The target is the TrfB transcriptional repressor protein domain-containing protein from Pseudomonas.

Target sequence: MKTGIDPMTEPIRMTLADFEASQAKLIKLSAEVNNLARLILVEGLPPTEAAAAVGMTKQNAYKHMKRVRALLHGLPANWVLMEAEWMPDWLAAETREKLKKEVEKIKNE

Starting minibinder: SSANLTPEEALRHLERVLSIVSRVHRRTKDPRKKKKYAAAIRHLEAAIRLVRENGEKMSSMELRDILFDINFKYDIPDIIKAAN

The predicted pose of the binder on its target:
């Protein structure tokens, strides 16, 4: 069924107040990347329009927004949310143990 | 951050978009667009399975991240505009 509303834009937005409260987490980002994040997360611009507004390619905007999302989660900029995949249970257990060690490392910073 | 997103709400959003993208994919003759839409469909279907199987254990933020990634990677707003 066709709608005039983008069903994924509204759930991913932040209020301006929440975005401003998060600025300490984003302090190392360039003004260009910070502005990109505001256009997408606060103002709800489509990705292609937001990238154009700050003068970057959509591919670079995607990479920057992965970093923004990690930082907003309180994680280092190079952390990513993995897509779910089937794997052997022993590999899942090993991965969980390695992840636990990585989380411990960021607590020591 | 914003309002709590429940697994049920996330599924409604994903299923609605899957329906729209599937329709656009069927109508599209441009091979590059058709390939992109097919990839979006596969990702949407995988996300729906993930949320159906694990939703009770997923936070609102995790659900929002799933929606964000698909929305951005596949330019969902542009596809919705094309869906006339």
């Amino acid at each position: 069924m066709k709608t005039g509303i983008d069903p994924m834009t509204e759930p991913i937005r932040m209020t301006l107040a929440d975005f401003e409260a998060s600025q300490a987490k984003l302090i190392k980002l360039s003004a260009e990347v910070n502005n990109l994040a505001r256009l997408i997360l606060v103002e709800g611009l489509p990705p292609t329009e937001a990238a154009a507004a700050v003068g970057m390619t959509k591919q670079n905007a995607y990479k920057h927004m992965k970093r923004v999302r990690a930082l907003l989660h309180g994680l280092p900029a190079n952390w990513v949310l993995m897509e779910a995949e089937w794997m052997p249970d022993w590999l899942a257990a090993e991965t969980r143990e390695k992840l636990k060690k990585e989380v411990e490392k960021i607590k020591n910073e | 951050s914003s309002a709590n997103l429940t697994p049920e709400e996330a599924l409604r959003h994903l299923e609605r978009v899957l329906s729209i993208v599937s329709r656009v994919h069927r109508r599209t003759k441009d091979p590059r667009k058709k390939k992109k839409y097919a990839a979006a469909i596969r990702h949407l279907e995988a996300a729906i399975r993930l949320v159906r199987e694990n939703g009770e254990k997923m936070s609102s933020m995790e659900l929002r991240d799933i929606l964000f990634d698909i929305n951005f990677k596949y330019d969902i707003p542009d596809i919705i505009k094309a869906a006339n």

Every structure and outcome here is a computational prediction, not a laboratory measurement.

The first variant makes the mutation F68M in the starting design, our initial template. Phe68, on the binder's third helix, rests against the target's Ile12, Ile40, Leu41, Met65 and Arg69. Computed binding goes down sharply, and the variant has no reliable bound structure. Methionine is hydrophobic too, so this largely nonpolar patch probably needs something more, such as the broad, rigid shape of a ring.

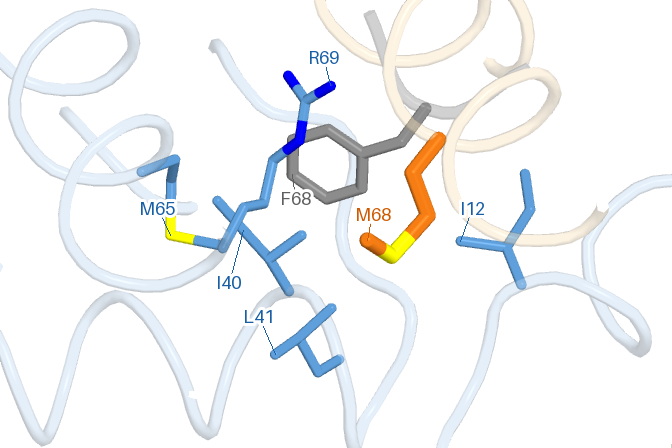
F68M, with the old side chain in gray, the new one in orange, and the target's Ile12, Ile40, Leu41, Met65 and Arg69 in blue. In every panel, a dashed line is a polar contact in that particular model; a bond that most other predictions lack is treated as absent in the text.

R23Y changes an arginine on the binder's first helix that has no consistent contact with the target. Predicted affinity stays about the same, so the template is kept. The tyrosine finds no steady partner either, and a new contact between binder Ile20 and target Met1 brings no evident benefit.

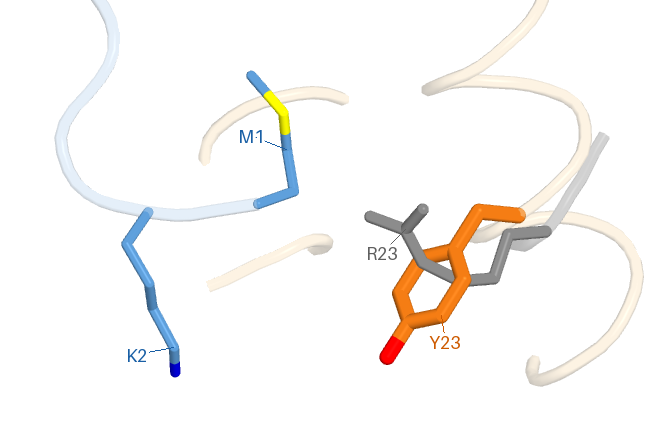
R23Y, shown with the target's Met1 and Lys2.

Binder Asp75, in the loop after the third helix, forms a salt bridge with target Lys58. Mutating it to tyrosine, D75Y, is expected to reduce affinity. The new contacts are uncertain, but a bulky, neutral ring cannot supply the negative charge that paired with the lysine, which may explain the loss.

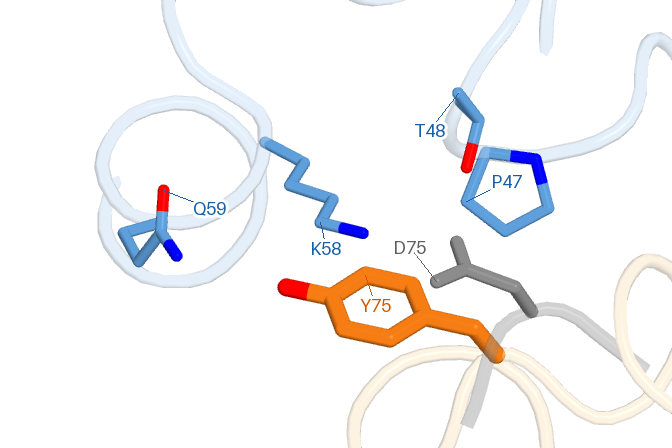
D75Y with target residues Pro47, Thr48, Lys58 and Gln59.

On the binder's first helix, H13E replaces a histidine that lies against target Pro7 and Pro11 and hydrogen bonds to the backbone of Pro7. This variant is predicted to bind more weakly, and its placement is unclear. Glutamate has no ring to lay against the prolines and normally cannot donate a hydrogen bond to a backbone carbonyl; either shortcoming could matter.

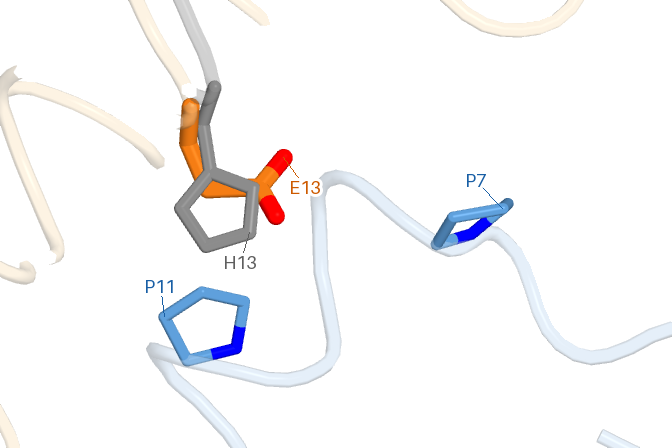
H13E beside the target's Pro7 and Pro11.

F68W returns to the binder phenylalanine surrounded by target Ile12, Ile40, Leu41, Met65 and Arg69. The mutation is predicted to impair binding, though less severely than methionine. No dependable complex emerges, but the comparison suggests that an aromatic ring helps here and that tryptophan's larger double ring is an awkward fit.

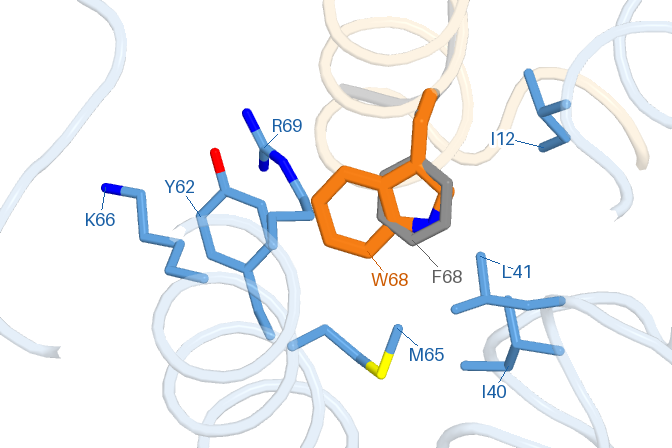
F68W among target residues including Ile12, Ile40, Leu41, Met65 and Arg69.

H13W puts tryptophan in place of the binder histidine that touches target Pro7 and Pro11. Computed binding is essentially unchanged, and the template keeps histidine. Trp13 packs against target Met8 and Pro11 and hydrogen bonds to the backbone of Met8. That methionine trades its contacts with binder Val17, Leu67 and Asn71 for one with binder Ile80. Unlike glutamate, both histidine and tryptophan offer a ring and a hydrogen bond donor, which may be what this position needs.

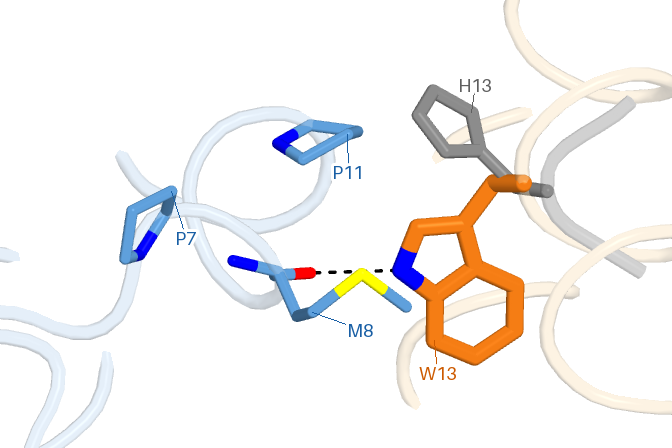
H13W with the target's Pro7, Met8 and Pro11.

Phe72, on the binder's third helix, sits among target Ile40, Pro47, Lys58, Ala61, Tyr62 and Met65, and its backbone hydrogen bonds to Lys58. With F72Q, the binder is predicted to bind far more weakly and can no longer be placed with confidence. A polar amide is probably a poor substitute for a phenyl ring in a pocket lined mostly with nonpolar atoms.

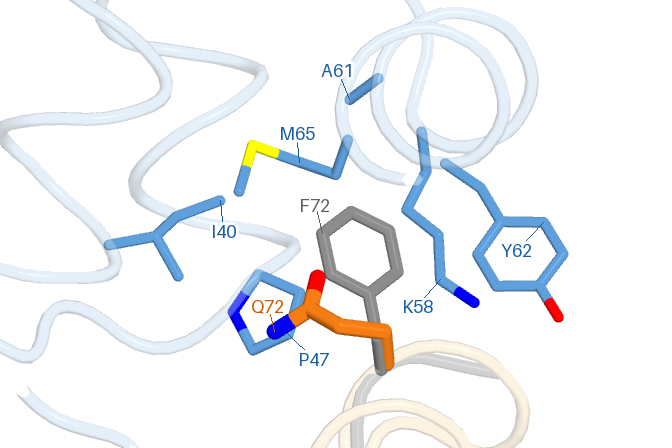
F72Q laid onto the template's pose, with target Ile40, Pro47, Lys58, Ala61, Tyr62 and Met65.

F72M swaps the same binder ring, between target Ile40, Pro47, Tyr62 and their neighbors, for methionine. Computed binding drops steeply, leaving no trustworthy structure to inspect. Hydrophobicity alone appears insufficient: a slim, flexible chain probably cannot fill the space as a flat ring does.

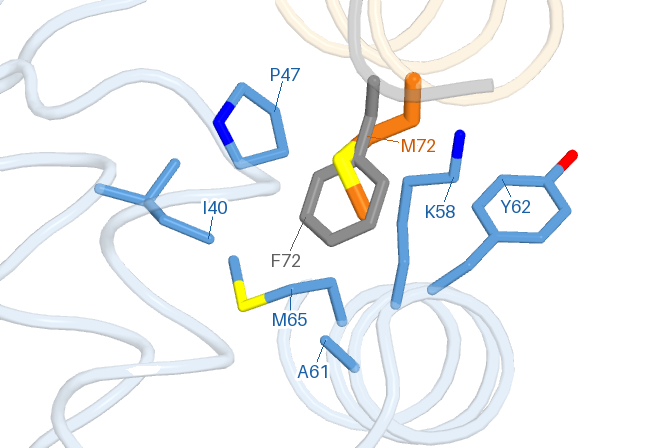
F72M with target Ile40, Pro47, Lys58, Ala61, Tyr62 and Met65.

D65Q alters an aspartate on the binder's third helix that forms a salt bridge with target Arg69, hydrogen bonds to target His73 and touches target Leu81. The mutation is expected to reduce affinity greatly. How this variant would sit is unresolved. Glutamine can still form hydrogen bonds, but it is longer and uncharged, so the missing salt bridge is a likely cause.

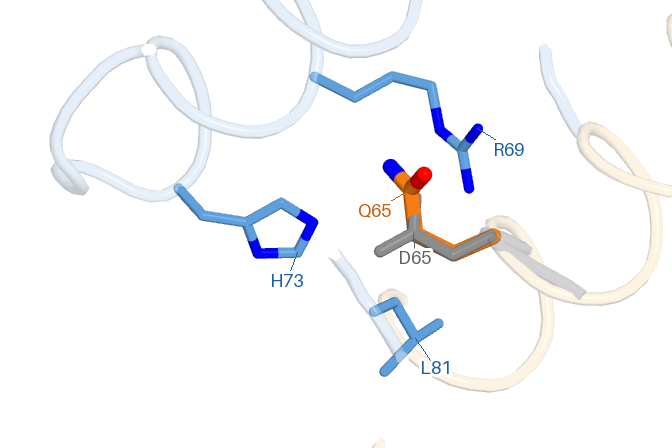
D65Q laid onto the template's pose, with target Arg69, His73 and Leu81.

In the binder's fourth helix, Pro77 meets target Asp6 and Pro46. The P77Y variant is predicted to bind more weakly, with no well-defined arrangement on the target. Tyrosine may be too large for the spot, or proline's rigid backbone may help set up the start of this helix.

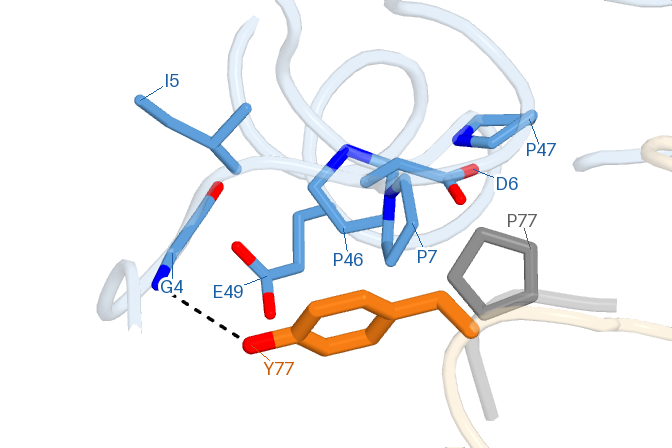
P77Y with nearby target residues including Asp6, Pro7, Pro46 and Glu49.

E56G removes a side chain from the binder's second helix that makes no lasting contact with the target. There is no appreciable change in predicted binding, and the mutation is not carried forward. Gly56 also stays out of contact, although elsewhere binder Asp75 picks up a hydrogen bond to target Thr48.

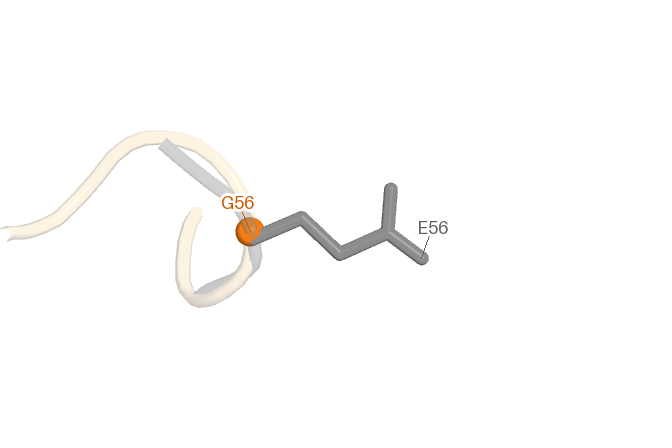
E56G, with the old binder laid onto the new pose and no target residue close enough to draw.

Binder Ile70, on the third helix, leans on target Met8. The mutation I70F is predicted to impair binding severely. Without a credible model of the complex the cause is a guess, but the larger ring may crowd the methionine or disturb the packing of the binder's own helices.

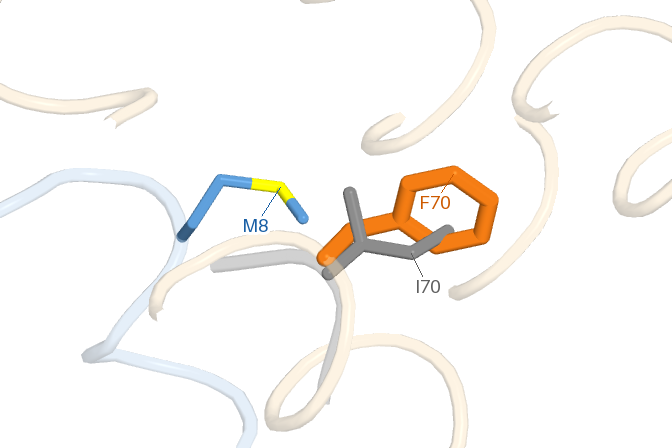
I70F next to the target's Met8.

S2F changes a serine in the binder's N-terminal loop that only grazes target Arg13, Thr15 and Asp18. Computed binding goes up, and this variant becomes the template. Phe2 settles against target Met14 and Leu72, and the binder shifts. Its Asp75 gains hydrogen bonds to target Thr48 and its Asp78 reaches target Pro46, while its His43 leaves target Glu83 and its Asp65 loses some contact with target Arg69 and His73. The ring plausibly gives a loose end a hydrophobic anchor, though the rearranged contacts may contribute too.

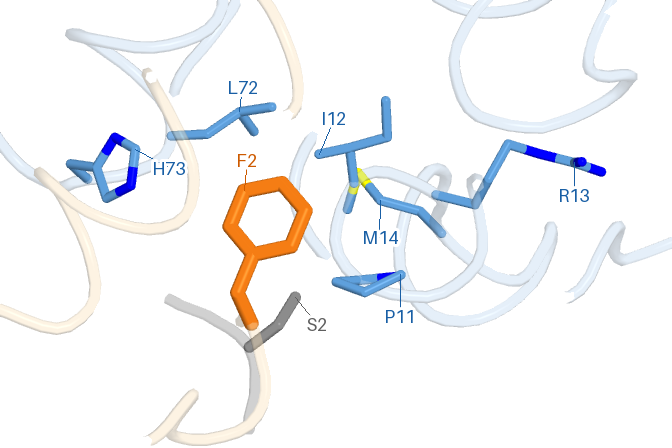
S2F, with the old binder laid onto the new pose and target residues including Arg13, Met14, Leu72 and His73.

Arg64, on the binder's third helix, touches target Pro11 and hydrogen bonds to its backbone. R64W is expected to enhance affinity, and it joins S2F in the template. Trp64 preserves the hydrogen bond while packing against target Ile12, Leu41 and Arg69; farther off, binder Pro77 gains contact with target Leu45. Tryptophan probably suits the site because it can donate a hydrogen bond and also extend the nonpolar cluster around binder Phe68. Removing a positive charge near target Arg69 could help as well.

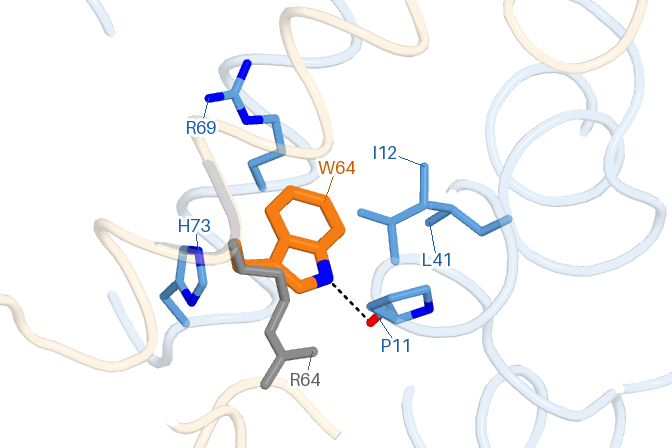
R64W with the target's Pro11, Ile12, Leu41, Arg69 and His73.

F72E replaces the binder ring that, in this template, contacts target Ile40, Pro47, Lys58, Ala61 and Tyr62. The variant is predicted to bind much more weakly. The binder shifts, and Glu72 forms a salt bridge with target Arg69 while touching target Ile40, Tyr62 and Met65. Meanwhile, binder Trp64 loses its hold on target Leu41 and Arg69. The new charge pair apparently cannot repay the lost ring and the disturbed packing.

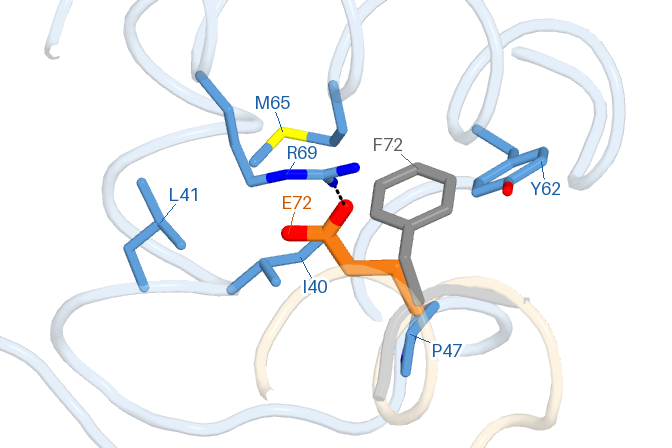
F72E, with the old binder laid onto the new pose and target residues including Ile40, Tyr62, Met65 and Arg69.

F2S restores the original serine in place of binder Phe2, which now lies against target Leu72 and His73. Computed binding falls a long way, and the bound arrangement becomes uncertain even with Trp64 still in the binder. This supports the idea that the N-terminal ring acts as an anchor.

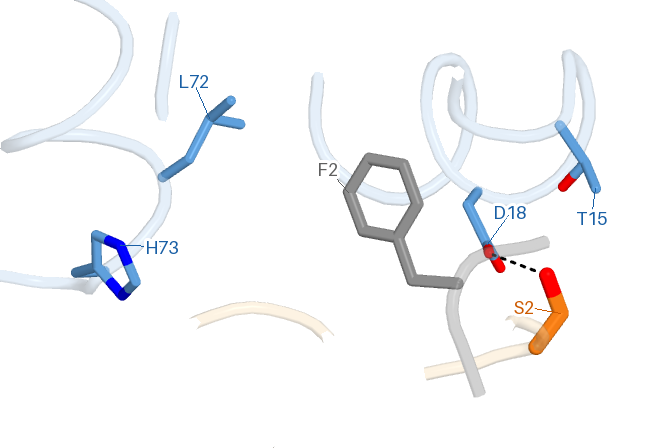
F2S with the target's Thr15, Asp18, Leu72 and His73.

F72V puts valine where binder Phe72 meets target Ile40, Pro47, Lys58, Ala61 and Tyr62. A large reduction in affinity is expected, and no convincing complex is found. Valine is nonpolar but short and branched, so it probably leaves much of the pocket empty.

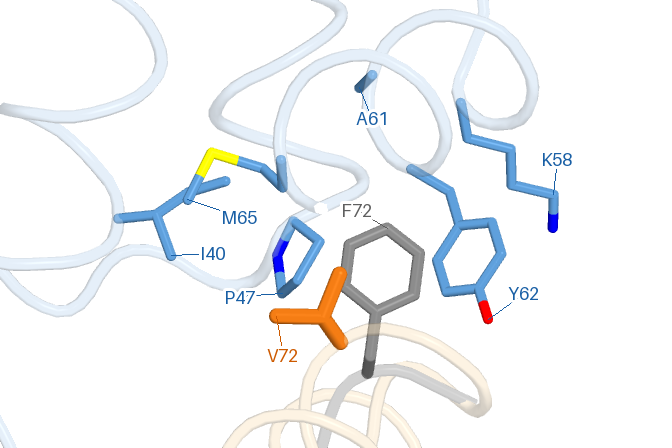
F72V with target Ile40, Pro47, Lys58, Ala61, Tyr62 and Met65.

With F72N, asparagine takes the place of the binder's ring in that same target pocket. This is predicted to impair binding heavily. Its contacts cannot be read reliably, but asparagine is both smaller and more polar than phenylalanine, and likely matches neither the shape nor the chemistry of the site.

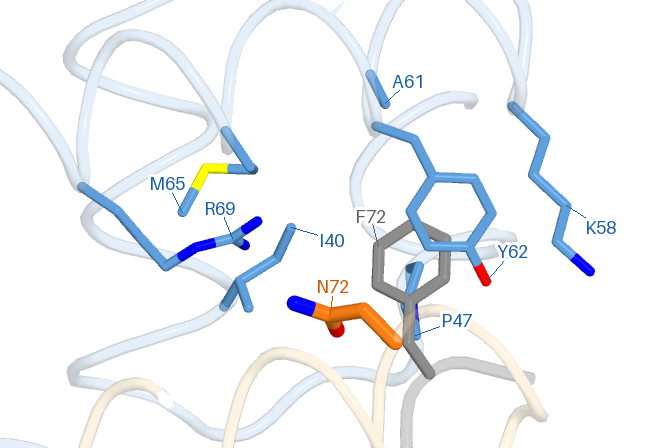
F72N among target residues including Ile40, Pro47, Lys58, Tyr62 and Arg69.

Arg16, on the binder's first helix, rests against target Pro7. With R16V, computed binding goes down markedly and the binder has no clear position on the target. The modest original contact does not readily explain so large an effect. Valine may be too short to reach the proline, and it is also less favorable in a helix.

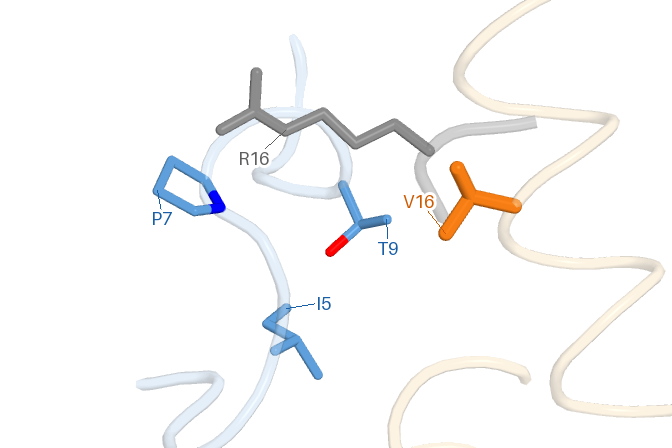
R16V with the target's Ile5, Pro7 and Thr9.

The best design overall carries S2F and R64W. It is predicted to bind far more tightly than the starting design, and its interface is modelled with confidence.

Final sequence: SFANLTPEEALRHLERVLSIVSRVHRRTKDPRKKKKYAAAIRHLEAAIRLVRENGEKMSSMELWDILFDINFKYDIPDIIKAAN

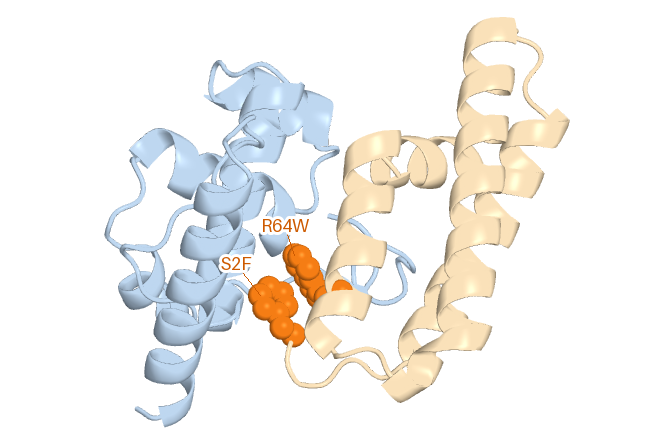
The whole final complex, with the target in pale blue, the binder in pale orange, and the binder's Phe2 and Trp64 side chains as orange spheres.

For this target, the predictions favor a binder built around well-fitted aromatic rings. On the binder's third helix, Phe68 covers the patch around target Ile12, Ile40 and Leu41, and Phe72 fills the pocket by target Pro47, Ala61 and Tyr62. Binder Trp64 extends that surface while hydrogen bonding to the backbone of target Pro11, and binder Phe2 adds an anchor at target Leu72.

Around this core, they favor aspartates at binder positions 65 and 75, facing target Arg69 and Lys58, and a ring that can donate a hydrogen bond at position 13. Binder Arg16, Ile70 and Pro77 are best kept, though each was compared with only one alternative, while positions 23 and 56 appear tolerant. The changes to avoid are smaller, flexible or polar replacements for the phenylalanines, loss of the salt bridges, a negative charge at position 13, and bulkier rings at positions 68, 70 and 77.